# Side-chain recognition at an Entamoeba exchange factor

A methionine at the end of a helix marks this site on a putative guanine nucleotide exchange factor from Entamoeba. Nonpolar side chains, strands and an acidic loop lie nearby. The binder is a helical miniprotein of 66 residues. All structures and binding outcomes here are computed, and none has been measured.

Target sequence: MLYSKEEKRYLYCGNVVKEFITTENTYCEQLGVVENLIHQPLIKQEKPLLTPEQIKLIFGGVSVIYGVNTALLQNLREKLSVYTQSSRFGHIVLTFTPLLRVYSDYCQTYPQVSQLVSSMKVPHPFGTFYKLQMKQAPEHLQRFDLLSLLITPIQRLPRYRLLLKDLLKHLRPSDIDYEDVKKALNEIEKVTSFVNTQSKKQENMEKVVNLYSQIKGIPEDIQLIQPGRELINSTSVLMKQKYVQLTDNGKEIAVLTIPLFNQMKKEPNNLLIKTPTITTNFIEKEMPVDIILFTDIILFVEKNKSLFSGETLQFRLVINIGDAAIFRNNNEIQIRYSEETIKLIFADKENEDLWYNILSDTFVHCHDIIQNLQQRRKSLRY

Starting binder, the first working design: MRRIRHLPDSPIEQFYEFLEVFRELKKEFGGDRERLRREFREAVKEVKPDFPSQNIYELFNIVEEE

Structure prediction before any mutation:
């Protein structure tokens, strides 16, 4: 089946619009969990768990955003079953954009919200309430903590921008929808200018959101996008680490990282009898990866070749800097994390020197922040 | 319905058990890799709740290549 050039263009535009609507539905579902399962039942408590001021700070913005965005979603669903040359998707979004000022306010108050909510984790009575209420959430959302849900409006604006840019790239000035999509994009960009005093932080967050969308295979319980997390730098390296080679009758069965191997032998230790045909050996392997350095984590990804875009990124490993140490010997930078040492091999000495300074500074800064936070707050037990 | 009630003590035997779990799940969910990956994680966590997701997904990639 062949489509004309014009038909293919509108199929692509339709796919972008479908993605906008599908992700809007997911976004509204997440907001709905906060509003309907947490905020409203909290207000109805006979014995208050939070002050009215705390409730307004944490939930006031999300409550408004939920109402606004469910109306947007409903309009999109009612008016856009299929994207055609007569569709007015941009008009629907454009008429929504005056309401985006709530998002600007939300982004500006989020640090205060984040700090307050972090202080109320279990065993705080609100934290216990939250865990109980989340049992009623859809299964795929039940494991999310409150801050993971409250961050979604901050993440949504950059994604609107990306989606509208992508759509506009495939529209022509002669298309009915072109001017309205262009105006809608412009209005979204104006909203981001209200946080101009934080513009570098906002641009960094948009880079992190875009990066997150490019990486496949991130475990669902790893929260890559967080407030205060900033992208610092990235580079290609050879990652070298020890593996355990499992053999059976001289045949390699599997090659496991040491942390994986240790998980598999946890609590096996007492008086195990090894079979004569099964052996384990330690080996070192190198693999090319990109490291992506953030303020508090190091992300390791593999580049996969793509026929069309050049690269896709596959998740390999994330290291929490607070749980790790960095070392240097003559030719290698080493990161000790948990039960493993990971060696980073750079193409030349100049890059190794540069990156040792970058990594060391980041490790020191991250450890200082964590130590200060732990001194100010009691340890959280989860 | 596949359940690991008695996880073997040796890592090689555990690897074979997880490989068999993967093969059974692939029969049901093989058309959807992301769902297969999540189902594998849940099956592993049923017997080892403290098994970190990073390591489970490493194991998934290894058994998937088999």
């Amino acid at each position: 089946m062949l489509y004309s050039k014009e038909e293919k263009r509108y199929l692509y535009c339709g796919n972008v619009v479908k993605e906008f609507i599908t992700t809007e539905n997911t976004y509204c579902e997440q907001l709905g969990v906060v509003e309907n399962l947490i905020h409203q039942p909290l207000i109805k408590q006979e014995k208050p768990l939070l002050t009215p001021e705390q409730i307004k700070l944490i939930f006031g913005g999300v409550s408004v955003i939920y109402g606004v965005n469910t109306a947007l979603l409903q309009n999109l669903r009612e008016k856009l079953s299929v994207y055609t040359q007569s569709s007015r998707f941009g008009h629907i979004v454009l008429t929504f954009t005056p309401l985006l000022r709530v998002y600007s306010d939300y982004c500006q108050t989020y640090p205060q919200v984040s700090q307050l909510v972090s202080s109320m984790k279990v065993p705080h009575p609100f934290g216990t309430f939250y865990k109980l209420q989340m049992k009623q959430a859809p299964e795929h959302l039940q494991r999310f903590d409150l801050l993971s849900l409250l961050i979604t409006p901050i993440q949504r604006l950059p994604r609107y921008r990306l989606l509208l840019k992508d759509l506009l790239k495939h529209l022509r000035p002669s298309d009915i929808d072109y001017e309205d999509v262009k105006k809608a994009l412009n209005e979204i960009e104006k909203v981001t200018s209200f946080v101009n005093t934080q513009s570098k932080k906002q641009e960094n967050m948009e880079k992190v959101v875009n990066l997150y969308s490019q990486i496949k295979g991130i475990p669902e319980d790893i929260q890559l996008i967080q407030p205060g997390r900033e992208l610092i730098n990235s580079t290609s390296v050879l990652m070298k680490q020890k593996y355990v080679q499992l053999t059976d009758n001289g045949k390699e069965i599997a090659v496991l990282t040491i942390p994986l191997f240790n998980q598999m032998k946890k609590e096996p230790n007492n008086l195990l009898i090894k079979t004569p045909t099964i052996t384990t050996n330690f080996i070192e392997k190198e693999m090319p990866v990109d490291i992506i350095l953030f303020t508090d984590i190091i992300l390791f990804v593999e580049k996969n070749k793509s026929l069309f875009s050049g690269e896709t990124l596959q998740f390999r490993l994330v290291i929490n800097i607070g749980d790790a140490a960095i070392f240097r010997n003559n030719n290698e930078i080493q990161i000790r994390y948990s039960e493993e040492t990971i060696k980073l091999i750079f193409a030349d000495k100049e890059n190794e020197d540069l990156w040792y300074n970058i990594l060391s500074d980041t490790f020191v800064h991250c450890h200082d922040i964590i130590q200060n936070l732990q001194q100010r707050r009691k340890s959280l037990r989860y | 319905m596949r359940r690991i009630r008695h996880l073997p003590d040796s890592p090689i035997e555990q690897f074979y058990e997880f490989l068999e779990v993967f093969r059974e799940l692939k029969k049901e969910f093989g058309g959807d890799r992301e769902r297969l990956r999540r189902e594998f994680r849940e099956a592993v966590k049923e017997v080892k709740p403290d098994f970190p997701s990073q390591n489970i997904y490493e194991l998934f990639n290894i058994v998937e290549e088999e």

## E58R

Adding E58R to the binder should make binding weaker. Glu58, on the binder's third helix, hydrogen-bonds to target Thr257, including its backbone, and lies against target Leu260. Arginine cannot accept hydrogen bonds as a carboxylate does, which may explain the loss. The variant has no reliable modelled placement and is set aside.

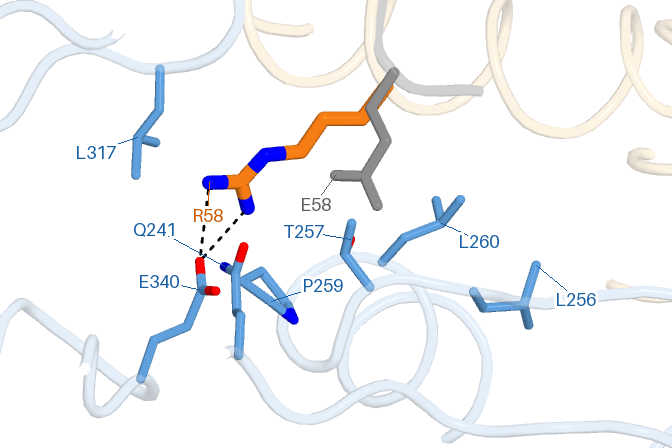
E58R near target Thr257 and Leu260, with the old side chain gray, the new one orange and target residues blue. Only one of the repeated predictions is pictured each time, with dashes for its possible hydrogen bonds; the text follows the consensus of the predictions, so the two can differ.

## K48F

If K48F is applied, predicted binding goes down. Binder Lys48 reaches from a loop to hydrogen-bond with the backbone of target Gln263. Phenylalanine gives up that bond, and the uncertain model shows nothing dependable in its place. The working design stands.

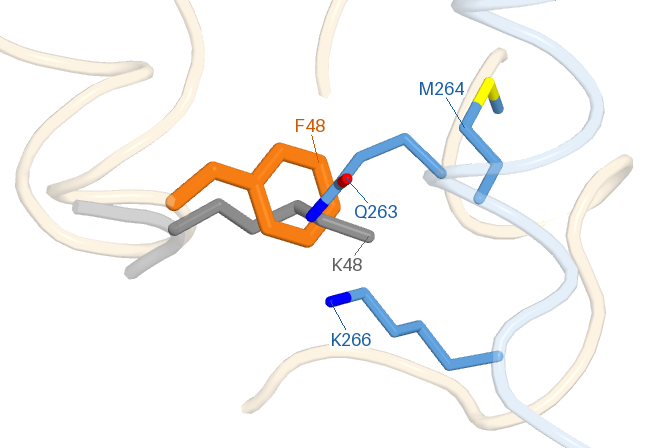
K48F beside target Gln263, Met264 and Lys266.

## R41K, F51L, N55R and L59N

The predicted verdict on R41K, F51L, N55R and L59N is worsened binding. In the working design, Arg41 forms a salt bridge with target Glu220, while Phe51, Asn55 and Leu59 surround target Leu260. More polar side chains may suit that nonpolar patch poorly, but the variant's position is unresolved and no single change can be blamed.

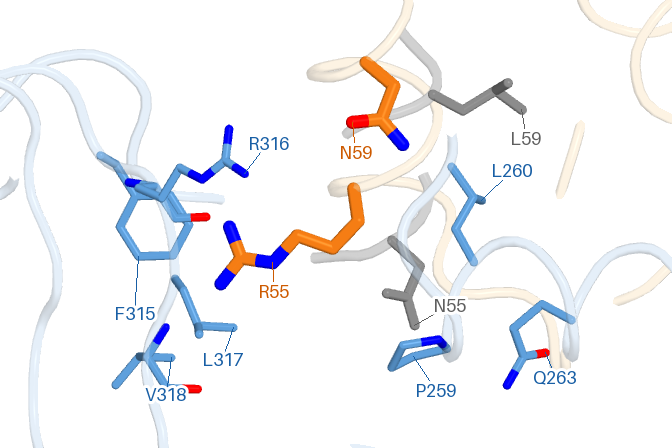
N55R and L59N, laid onto the earlier pose, near target Pro259, Leu260 and Gln263.

## I12V, Y16E, S53T and Q54N

Carrying I12V, Y16E, S53T and Q54N, the binder is expected to bind worse than the working design. On its first helix, Ile12 meets target Leu246 and Ile278, and Tyr16 hydrogen-bonds to target Asp248, which a glutamate could repel. Binder Ser53 bonds to target Asp221, and binder Gln54 to the backbone of target Val318, a reach asparagine may lack. No trustworthy model tests these possibilities.

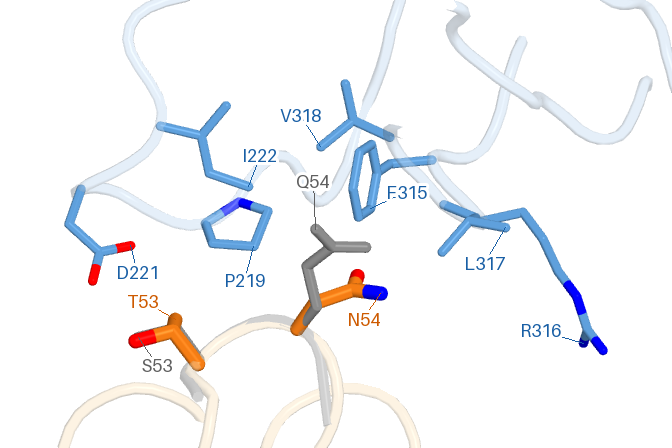
Q54N and S53T, laid onto the earlier pose, near target Asp221, Phe315 and Val318.

## D9I, I12F, R37Q and Y57L

Swap in D9I, I12F, R37Q and Y57L, and the result is a weaker binder in prediction. Binder Asp9 only grazes the target, but binder Arg37 and Tyr57 hydrogen-bond to the backbone of target Gly217 and to target Glu220, respectively. Leucine cannot keep the tyrosine's bond, and a ring may crowd the space binder Ile12 fills. The variant's own contacts remain uncertain.

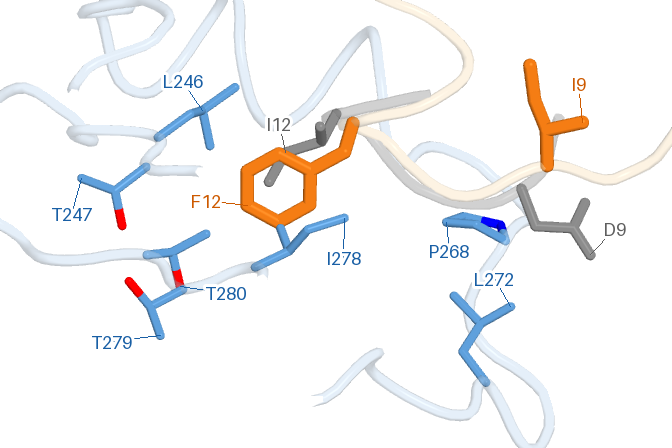
I12F and D9I, laid onto the earlier pose, near target Leu246, Leu272 and Ile278.

## F51L

Adding F51L alone should weaken binding. The binder's Phe51 ring extends from a loop over target Leu260, Gln263 and Met264. Leucine is smaller and, with its neighbours unchanged, probably leaves part of that surface uncovered, although the model is too uncertain to confirm this.

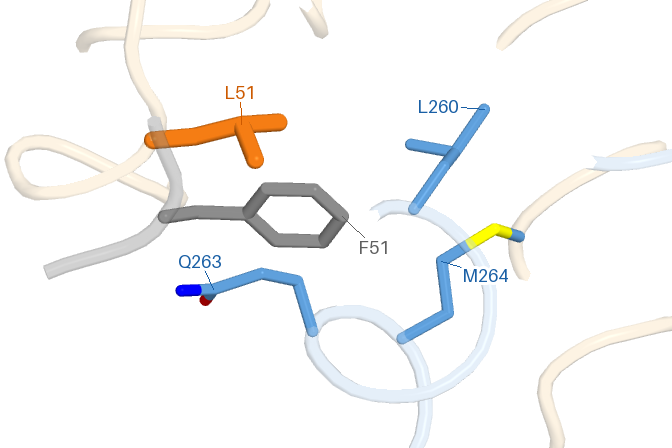
F51L beside target Leu260, Gln263 and Met264.

## D9A, Q14L, E34R and S53E

If D9A, Q14L, E34R and S53E are applied, computed binding falls. Binder Asp9 and Glu34 have little or no contact to lose. Leucine, however, cannot make the hydrogen bond from binder Gln14 to the backbone of target Met264, and S53E puts an acid near target Asp221. Either could contribute, but the variant cannot be placed with assurance, so the starting binder remains the working design.

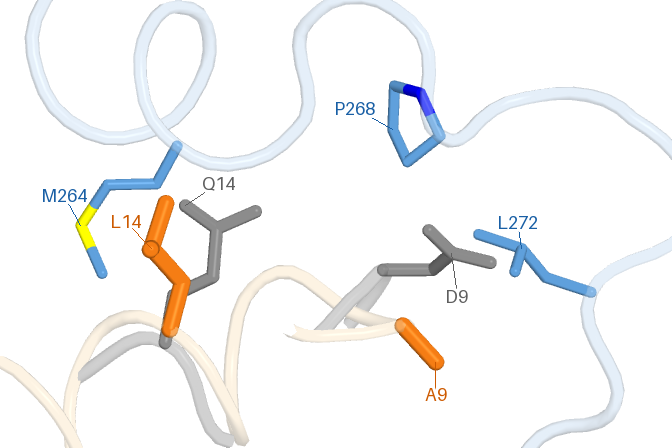
D9A and Q14L, laid onto the earlier pose, near target Met264, Pro268 and Leu272.

## K48F, F51L, N55H and E66Y

The predicted verdict on K48F, F51L, N55H and E66Y is greatly improved binding, and this variant becomes the working design. The binder shifts on the target. Its Phe48 now covers target Leu260, Gln263 and Met264, the patch Phe51 held, while its Leu51 settles against target Pro259, Leu260 and Gln263.

Binder His55 keeps the asparagine's contact with target Pro259 and adds a hydrogen bond to target Thr257. Binder Glu58 loses its own bonds to that threonine and forms a salt bridge with target Arg316. At the binder's tip, Tyr66 hydrogen-bonds to the backbone of target Ile253, which the glutamate only brushed. Binder Phe18 also comes to rest on target Met264.

K48F and F51L each lower predicted binding alone. They may be complementary, with one making room for the other's ring, but the gain belongs to all four changes together.

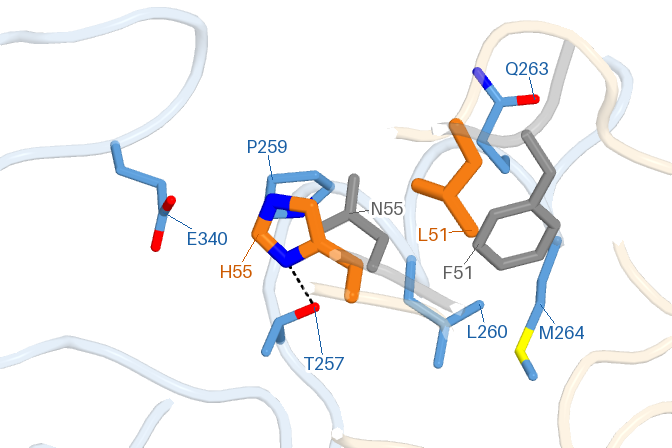
N55H and F51L near target Thr257, Pro259, Leu260 and Gln263.

## I12V, Q14A, F15M and H55F

Carrying I12V, Q14A, F15M and H55F, the binder is predicted to bind far worse than the working design. Its Ile12 and Phe15 both rest on target Ile253, and their replacements offer less nonpolar surface. Alanine and phenylalanine also cannot reproduce the hydrogen bonds of binder Gln14 and His55. The losses may accumulate, though no dependable arrangement emerges.

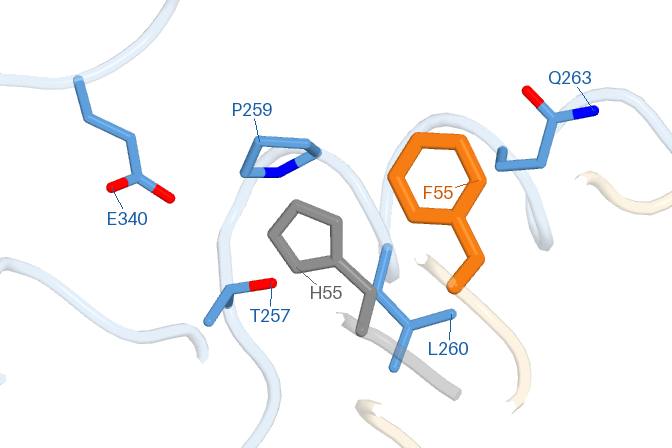
H55F near target Thr257, Pro259 and Leu260.

## R37N, R41W, F48L and E58I

Swap in R37N, R41W, F48L and E58I, and the binder is expected to end up much weaker. The changes remove the charges that pair binder Arg41 with target Glu220 and binder Glu58 with target Arg316. They also shorten the reach toward target Gly217 and take the ring off target Leu260. With the variant's placement in doubt, these costs cannot be separated.

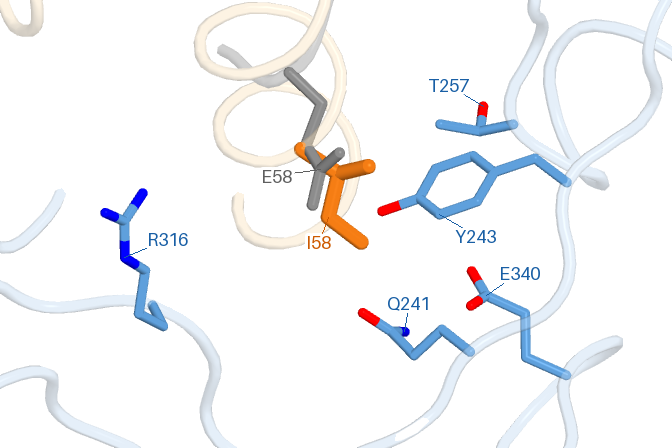
E58I near target Tyr243, Thr257 and Arg316.

## P11D, Q14E, R37K and S53I

Adding P11D, Q14E, R37K and S53I should make binding far weaker. Binder Pro11 lies against target Phe261 and Met264, an unpromising setting for a charge. Glutamate lacks the donor that binder Gln14 offers the target backbone, and isoleucine lacks the hydroxyl that binder Ser53 offers target Asp221. Lysine may not match binder Arg37 at target Gly217. These are inferences, since the model is unreliable.

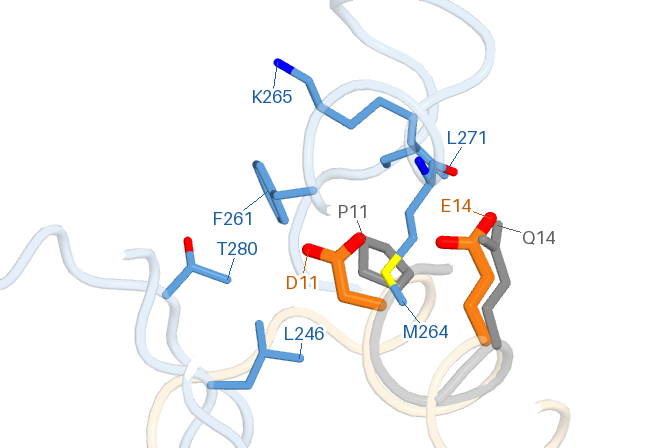
P11D and Q14E, laid onto the earlier pose, near target Leu246, Phe261 and Met264.

## I12V, Q14D, F15N and P52E

If I12V, Q14D, F15N and P52E are applied, predicted binding drops sharply. Binder Pro52 has no lasting target contact, but the other three changes shorten interface side chains on the first helix. Asparagine seems a poor substitute for the ring that meets target Ile253 and Ala254. The new contacts are unresolved, and the working design is kept.

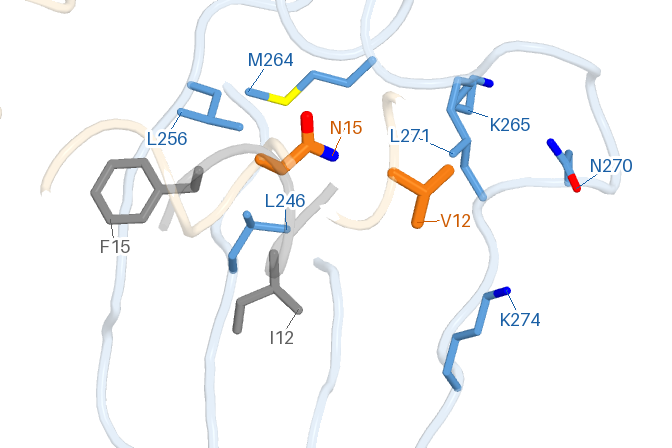
I12V and F15N, laid onto the earlier pose, near target Leu246, Leu256 and Met264.

## Y16L, K45L, L51Y and Q54N

The computed verdict on Y16L, K45L, L51Y and Q54N is much worsened binding. Binder Tyr16 leans on target Ile253, while binder Lys45 only skims target Asp221. A tyrosine at binder position 51 could crowd Phe48, and shortening binder Gln54 could break its bond to the backbone of target Val318. No convincing model distinguishes these causes.

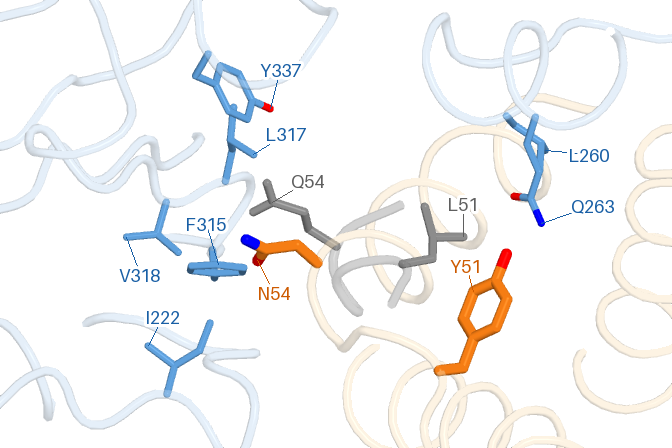
Q54N and L51Y near target Leu260, Gln263, Phe315 and Val318.

## P52L

Carrying P52L, the binder is predicted to bind better than the working design, and the change is kept. Where the loop proline has no persistent contact, leucine lightly brushes target Tyr337 and Ser338. Elsewhere, binder Pro11 trades target Met264 for Leu246, and binder Gln14 moves its hydrogen bond from the backbone of target Met264 to that of Lys265. So light a touch hardly explains the gain; removing proline's backbone constraint may let the binder settle differently.

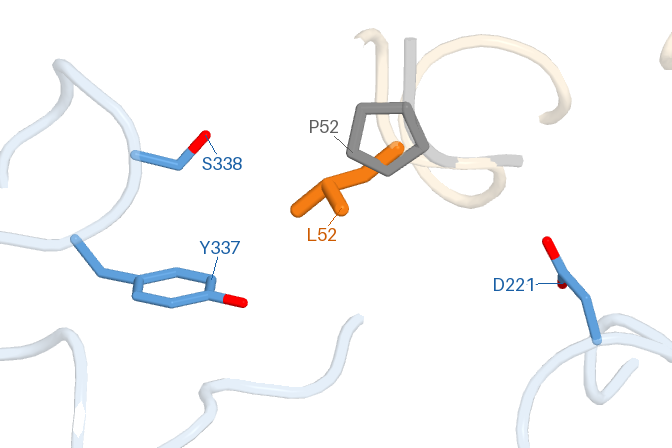
P52L near target Asp221, Tyr337 and Ser338.

## What the target wants

The best design overall carries K48F, F51L, P52L, N55H and E66Y. Its predicted binding is far better than that of the starting binder, and its interface is modelled with confidence.

Final binder: MRRIRHLPDSPIEQFYEFLEVFRELKKEFGGDRERLRREFREAVKEVFPDLLSQHIYELFNIVEEY

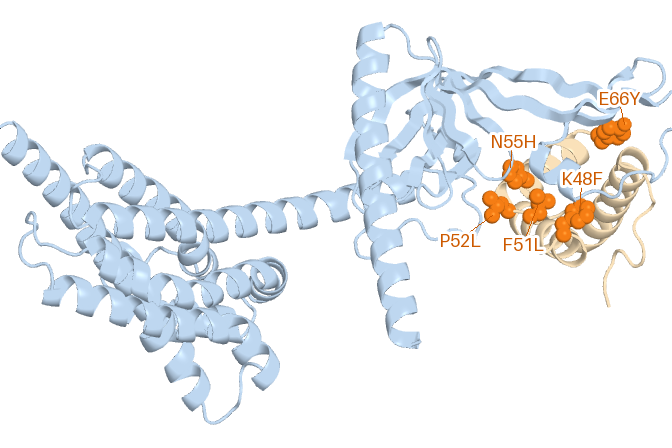
The final complex, with the target pale blue, the binder pale orange and side chains that differ from the start as orange spheres.

The predictions favor nonpolar cover for the target helix bearing Leu260 and Met264, supplied by binder Phe48 and Leu51 together, with Phe18 and Leu59 alongside. Binder Pro11, Ile12, Phe15 and Tyr16 cover a second patch around target Leu246, Ile253 and Ile278. Leucine is preferred to proline at binder position 52.

Around these patches, the predictions favor well-matched polar groups. Binder Gln14, Arg37 and Gln54 bond to the target backbone, His55 to target Thr257, and Ser53 to target Asp221. Binder Arg38 and Arg41 pair with target Glu220, and binder Glu58 sits against target Thr257.

The models argue against arginine at binder position 58, and against K48F or F51L alone. More tentatively, because the evidence comes from combined changes, they disfavor shrinking the first helix's interface residues, placing charge against nonpolar patches and removing hydrogen-bond donors.